The target is a palmitoyl-protein hydrolase from Euteleostomi.

Target sequence: MAQNNSFPVKLFIYDLSGGMARQLSPVMLGRQLDGIWHTGVVVHGKEFFFGGAGINNCLPCGTILGQPNSIVDLGYTEVNEDLFQEYLDSLAESEYRGDTYNMFEHNCNTFSNDVVQFLTGKKIPSYITDLPSEILSTPFGQAIRPLLDSMAVNPGGNITGQR

Starting minibinder sequence: LSPEERREALALLIAAYNALDRFLEVLAERIEEVESGDDDDDDAARRRRARRRRLYEFLYDFIAQLRVRALALMESAVEEEARQ

In silico complex, binder last:
């Protein structure tokens, strides 16, 4: 019996600032930002993300962020759910423990980029991964960076529908 | 750090603190606007408002924590400069 080995992969993109970055960034930073991006990888009927509590999942759109601002179709993977979970377990024990989280160097978008590359060989859009360097290029970003090194974002504080 | 470099770092930190304070003021206004929403809305609209409120409150708490950290560093730096 032939087995279906092709599974769709999508990236859900959210603005953590709720529109505030677009409104305030020219005044605060001296340059225009369109958002402060968080991402989740949707595959095998779940949304996977990384935050200060480590790797987590929920039903799609199951975090406090609600509906994504945009969705990117990243094609298909032949990695089934069991193999994917083994991969995630390995990451959760090594590179993606919650205590490794850093808003600028090792965040939810770092995770999404690695996961998408593993699943499809593609990268997530560069405007998302370039955001830390854009912020750190400003006097505001430089001033707040040391304050942020011990802080983490945990949008999955309401992880509903996780099985 | 040299004395000049420390003063420059403090100036940037003060500017960042003021920007964070302004950010919190805008967030408080957004939360107030969501709270004054009409209860006549259908269930979907009420759920969207509740999510937006939780997002703004989540962000408010994060920025408030960052502001507290910035203030603590500013106070320490000012006290050290006064002892010079």
């Amino acid at each position: 019996m032939a087995q279906n080995n092709s599974f769709p992969v999508k990236l859900f993109i959210y603005d953590l600032s709720g529109g505030m970055a677009r409104q305030l960034s020219p005044v605060m930073l001296g340059r225009q930002l369109d958002g402060i991006w968080h991402t989740g990888v949707v595959v095998h009927g779940k949304e996977f993300f990384f935050g200060g509590a480590g790797i987590n999942n929920c039903l799609p759109c199951g975090t406090i962020l609600g509906q994504p601002n945009s969705i990117v179709d990243l094609g298909y993977t032949e990695v089934n759910e069991d193999l994917f979970q083994e991969y995630l377990d390995s990451l959760a024990e090594s590179e993606y423990r919650g205590d490794t989280y850093n808003m600028f160097e090792h965040n939810c978008n770092t995770f999404s980029n690695d996961v998408v590359q593993f699943l499809t060989g593609k990268k997530i859009p560069s405007y998302i991964t370039d955001l830390p360097s854009e912020i750190l290029s400003t006097p505001f970003g430089q001033a707040i960076r040391p304050l942020l090194d011990s802080m983490a974002v945990n949008p999955g504080g309401n992880i509903t529908g996780q099985r | 750090l040299s004395p000049e470099e420390r003063r420059e770092a403090l100036a940037l930190l003060i500017a960042a603190y003021n920007a964070l304070d302004r950010f919190l003021e805008v967030l408080a206004e957004r939360i107030e606007e969501v709270e004054s929403g009409d209860d006549d809305d259908d269930d979907a609209a009420r759920r969207r408002r509740a999510r937006r409120r939780r997002l703004y409150e989540f962000l408010y708490d994060f920025i408030a924590q960052l502001r507290v950290r910035a203030l603590a560093l500013m106070e320490s730096a000012v006290e050290e400069e006064a002892r010079q």

All structures here are computer models, and the binding outcomes drawn from them are predictions, not measurements.

Problem: What does the replacement L66N, in the binder's second helix, do to the starting design?

Solution: The variant is far less likely to bind, by the model. L66 rests against the target's hydrophobic L147, L148 and M151, whereas with N66 the binder cannot be placed reliably. A polar amide is probably costly to bury on this greasy patch. L66 stays.

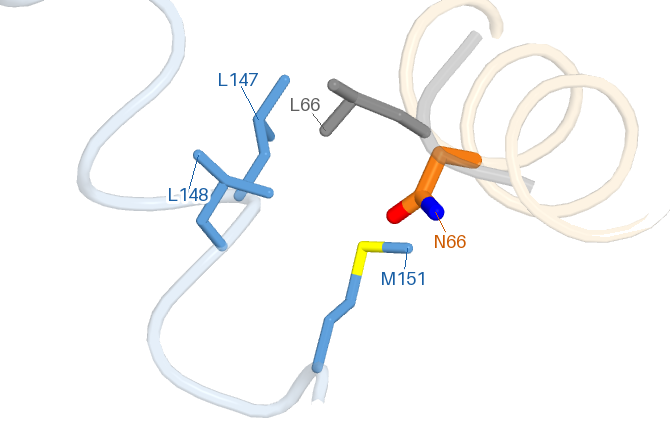
L66N is overlaid on the earlier pose beside target L147, L148 and M151, with the old side chain gray, the new one orange and target residues blue. Each close-up shows one of several predicted models, with close polar atoms joined by dashes; the discussion ignores those that don't recur across predictions.

Problem: How does F23Y, in the binder's first helix, fare?

Solution: It underperforms the starting design in silico. F23 touches target M20, L24 and M28. Tyrosine hydrogen-bonds to the backbone of target S17 but leaves M28, while binder A19 and L20 lose target F140 and binder V26 loses target L24. The new bond apparently cannot repay the lost hydrophobic contact, and F23 is kept.

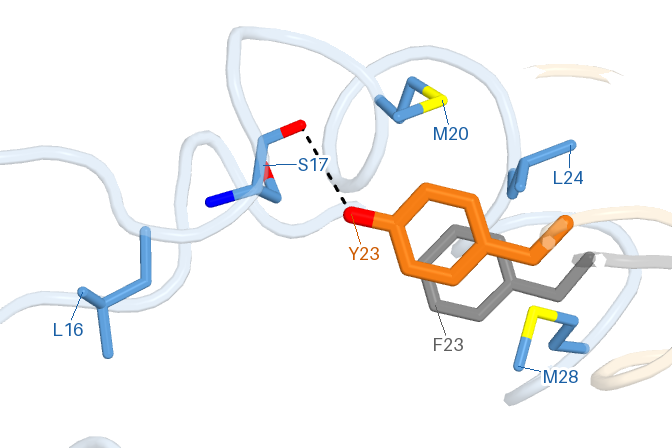
F23Y is shown with target S17, M20, L24 and M28.

Problem: What follows from R51Q+F58W, both in the second helix?

Solution: The pair is predicted to be advantageous. Q51 touches target G66 as arginine does. W58 keeps phenylalanine's contacts with target I64 and V153 and adds L16, although binder R69 loses its hydrogen bond to the backbone of target L147. The broader ring may cover these loop residues better, but neither replacement can be credited alone. Both are carried forward in the best design so far.

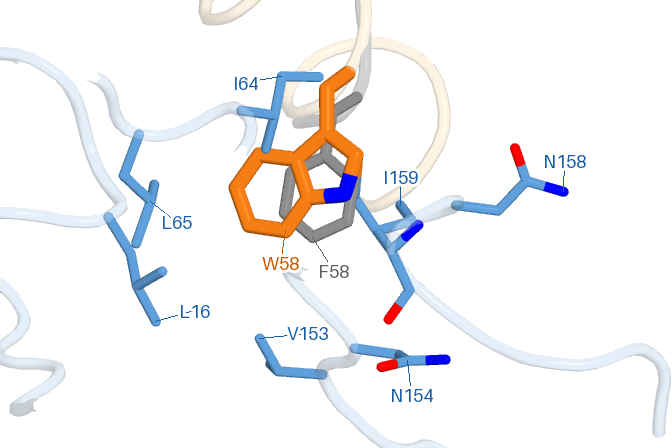
F58W is shown with target L16, I64, V153 and N154.

Problem: What is the effect of Q51F+R69T, toward opposite ends of the second helix?

Solution: The modelled interaction gets much weaker, and no dependable bound arrangement emerges. In the best design so far, Q51 meets target G66, while R69 lies along target L147 and M151 and hydrogen-bonds to S150. Threonine may lack the reach for that role, or phenylalanine may fit poorly beside the G66 loop. This round cannot tell these apart, and both replacements are dropped.

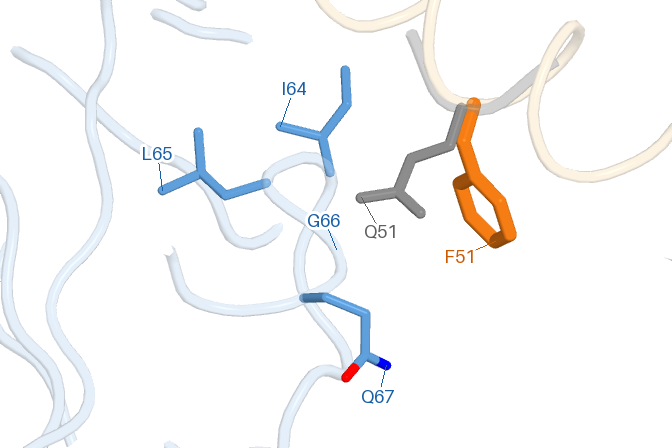
Q51F is overlaid on the earlier pose near target I64, L65, G66 and Q67.

Problem: What happens when A19G removes a methyl group from the first helix?

Solution: The variant outperforms the best design so far in silico. A19 contacts target M28 and F140, whereas glycine only grazes M28. Elsewhere, binder R30 gains a hydrogen bond to the backbone of target G18, and binder W58 to that of target N154. Glycine usually destabilizes helices, but the room it leaves may let this binder settle more favorably. G19 is carried forward.

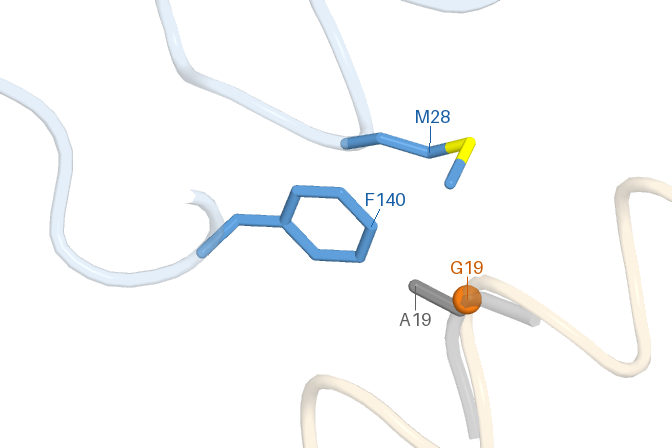
A19G is shown with target M28 and F140.

Problem: How does the design respond to V26Y in the first helix?

Solution: This replacement is predicted to be severely damaging. Valine touches target M20 and L24, and tyrosine retains only M20. Binder L20, F23 and L27 lose target F140, M28 and M20, respectively, though binder L12 gains target P139 and F23 gains target S17. The pattern suggests that the bulky ring shifts the helix out of place. V26 remains.

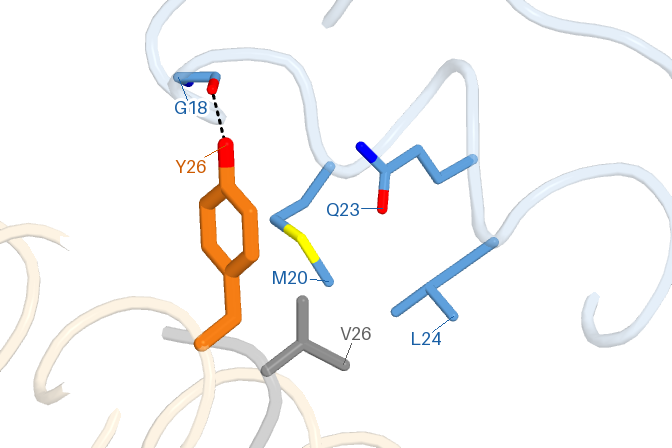
V26Y is shown with target G18, M20, Q23 and L24.

Problem: What does L55F do in the second helix?

Solution: It is predicted to be tolerated, with no clear gain. Leucine only skims target D15, L16, G18, I64 and L65, while phenylalanine sits firmly against L16, G18 and L65. Binder L12 also gains target P139, but binder L20 loses target F140, and binder Y56 loses its contact and backbone hydrogen bond with target G18. Gains and losses may cancel, and L55F is not adopted.

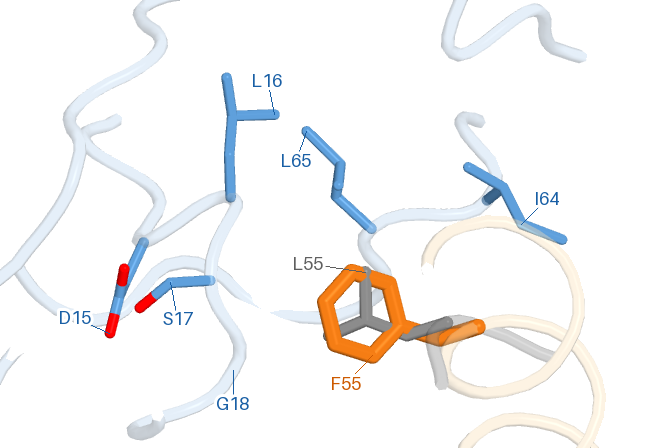
L55F is shown with target D15, L16, G18, I64 and L65.

Problem: What comes of L66F, an aromatic replacement in the second helix?

Solution: By the model, binding becomes far less likely. F66 keeps leucine's contacts with target L147, L148 and M151 and adds I144, while binder R54 and F62 gain target I64 and V153. Yet on the first helix, L20, F23 and V26 lose target F140, M28 and L24, respectively. The larger ring may prop that helix away. Together with L66N, this suggests that both size and hydrophobicity matter here. L66 is retained.

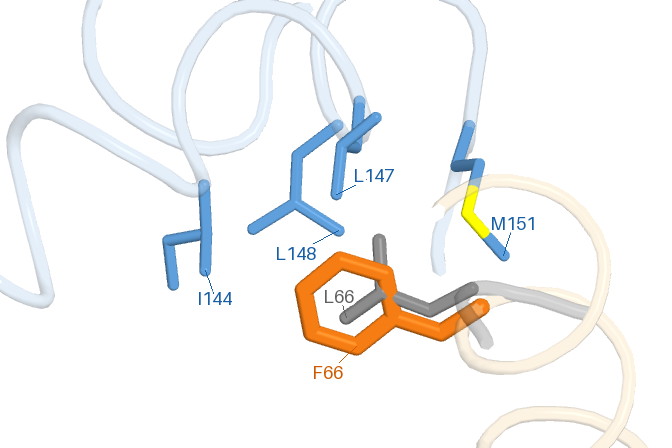
L66F is shown with target I144, L147, L148 and M151.

Problem: How does Q65E, which adds a negative charge to the second helix, turn out?

Solution: The modelled interaction is essentially unchanged. Glutamine brushes target M151 and glutamate contacts it more fully, while binder W58 loses its hydrogen bond to the backbone of target N154. Position 65 probably lies at the rim, where a charge can stay in water. The design keeps Q65.

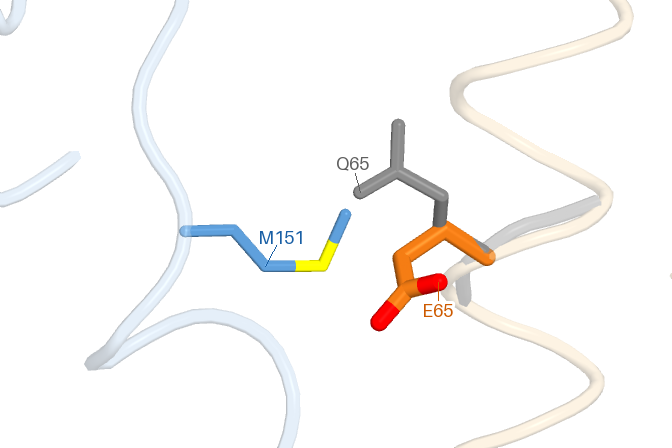
Q65E is shown with target M151.

Problem: What is the result of A70V in the second helix?

Solution: The variant underperforms the best design so far in silico. Valine turns alanine's faint contact with target L147 into a firm one, and binder L12 gains target P139. However, binder F62 loses target L148, and binder Y56 loses its hydrogen bond to the backbone of target G18. The branched side chain, less suited to helices than alanine, may disturb the neighboring fit. A70 stays.

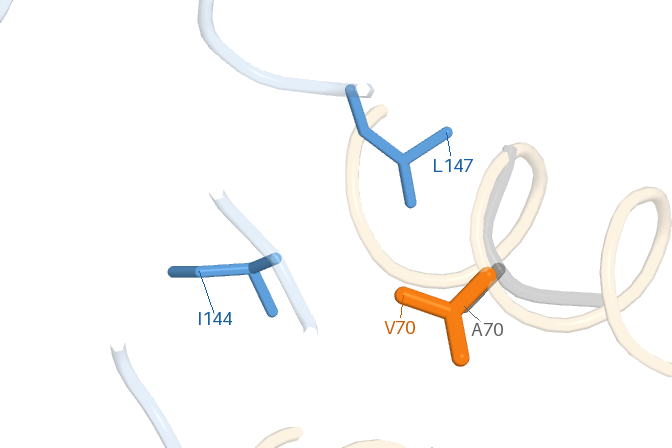
A70V is shown with target I144 and L147.

Problem: What happens with F23I+R52E, one replacement in each helix?

Solution: The modelled interaction gets weaker. I23 holds target M20 and M28 but loses phenylalanine's contact with L24, and neither R52 nor E52 touches the target consistently. Binder Q65 and A70 gain target M151 and L147, while binder L20 and Q51 lose target F140 and I64. A poorer fit at position 23 is the likelier cause, though the charge reversal could contribute. Neither replacement is kept.

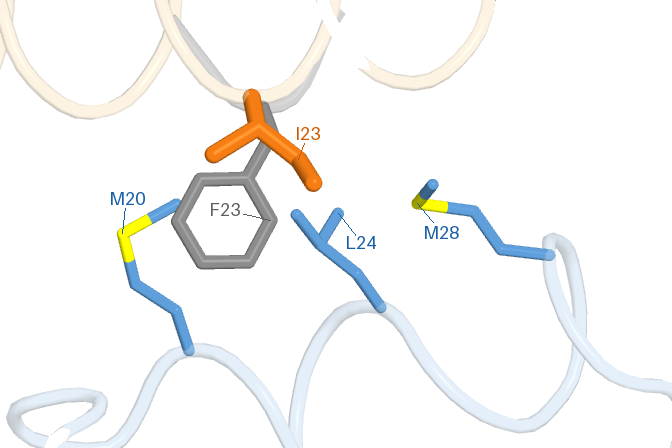
F23I is shown with target M20, L24 and M28.

Problem: How does W58Y, in the second helix, compare with the best design so far?

Solution: It is about equally likely to bind, by the model. Tryptophan touches target L16, I64, V153, N154 and P155. Tyrosine keeps only the I64 contact and the hydrogen bond to the N154 backbone, while binder L55 gains target L65. These may be enough, so tryptophan's wider coverage does not appear essential. W58 remains in place.

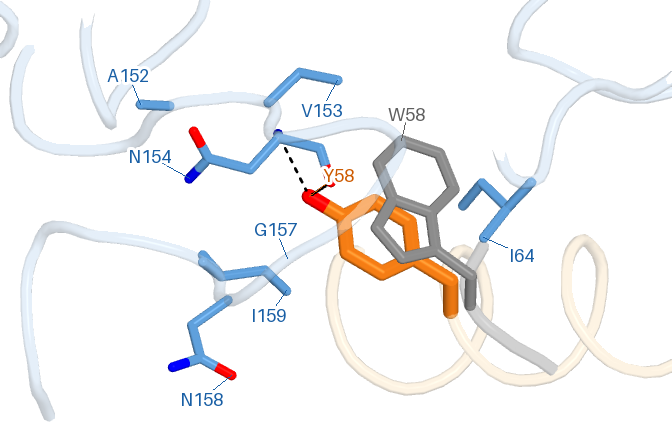
W58Y is shown with target I64, V153 and N154.

Problem: What does the replacement L55H bring to the second helix?

Solution: The variant is more likely to bind, by the model. Where leucine makes only glancing contacts, histidine nestles against target L16 and L65 and hydrogen-bonds to the L16 backbone, with no losses elsewhere. Since phenylalanine gives no clear gain here, the benefit plausibly comes from a compact ring that can also pair with the loop's polar backbone. H55 joins the best design so far.

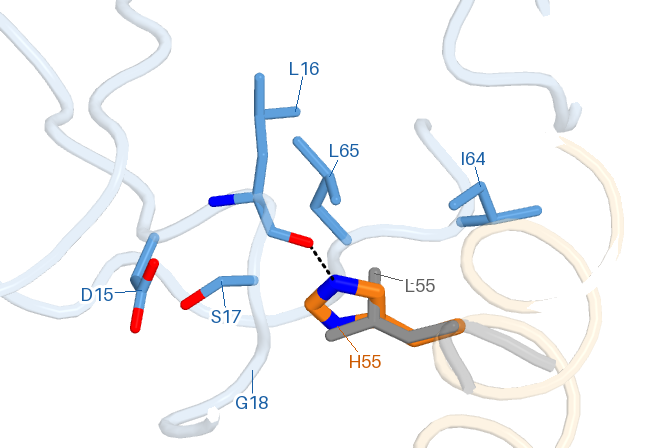
L55H is shown with target D15, L16, G18, I64 and L65.

Problem: What is the effect of V26A in the first helix?

Solution: The replacement is predicted to be tolerated, leaving the design about level. Valine's firm contacts with target M20 and L24 give way to light ones with M20, Q23 and L24, and the rest of the interface holds. Considering V26Y as well, avoiding bulk here seems more important than filling space. V26 is kept.

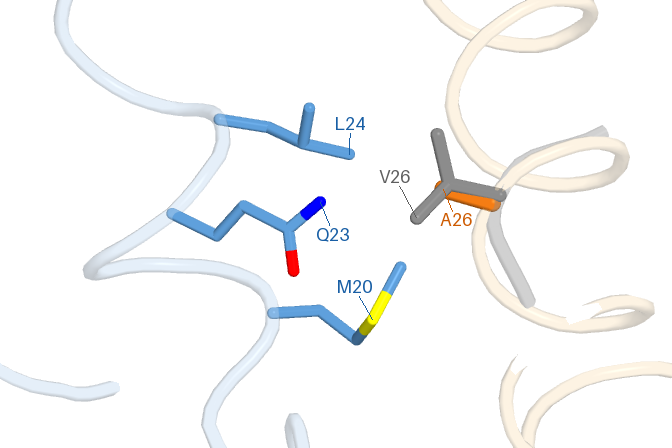
V26A is shown with target M20, Q23 and L24.

Problem: How does F23W fare in the first helix?

Solution: It is predicted to be damaging. Tryptophan touches target M20, L24 and M28 just as phenylalanine does. Binder L12 gains target P139, and binder Y56 loses its hydrogen bond to the backbone of target G18. These small changes do not fully explain the result, though all the variants at position 23 suggest a site that suits phenylalanine's shape. F23 stays.

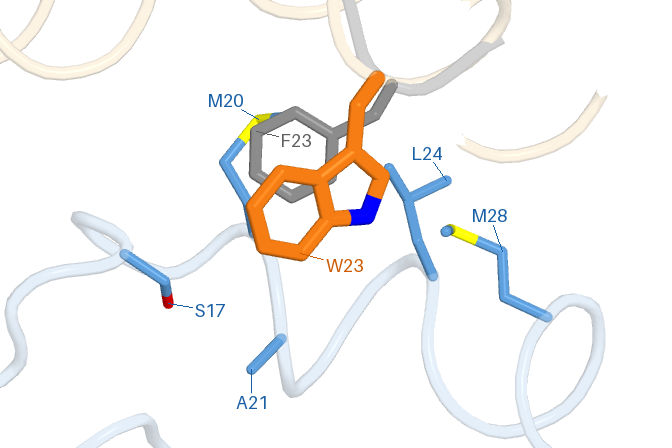
F23W is shown with target S17, M20, L24 and M28.

The best design overall carries A19G+R51Q+L55H+F58W. It far outperforms the starting design in silico, and its interface is modelled with confidence.

Final sequence: LSPEERREALALLIAAYNGLDRFLEVLAERIEEVESGDDDDDDAARRRRAQRRRHYEWLYDFIAQLRVRALALMESAVEEEARQ

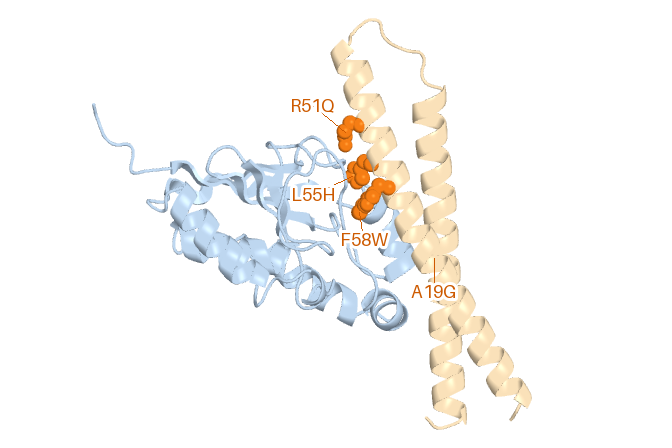
The final complex has the target in pale blue, the binder in pale orange and the side chains that differ from the start as orange spheres.

Against this target, the predictions favor closely fitted hydrophobic side chains on its helices. Binder F23, flanked by V26 and L27, covers the patch formed by target M20, L24 and M28, while binder A16 and L20 meet target F140. Binder L66, with F62 and L73, covers the region around target L147, L148 and M151. Phenylalanine is preferred at binder position 23 and leucine at 66, with glycine at 19, valine or alanine at 26, and alanine at 70.

Along the target's loops, the predictions favor side chains that combine close contact with hydrogen bonding: histidine at binder position 55 for the target L16 backbone, and tryptophan or tyrosine at 58 for target I64 and the N154 backbone. In the final model, binder R30 also bonds to target G18 and Q23, Q51 to target I64, Y56 to target G18, and R69 to target S150, though their individual contributions are untested.

The predictions argue against a polar or bulkier residue at binder position 66, a large ring at 26, valine at 70, the tested alternatives to F23, and the Q51F+R69T pair. An added contact is a poor guide by itself, because it often comes with lost contacts elsewhere.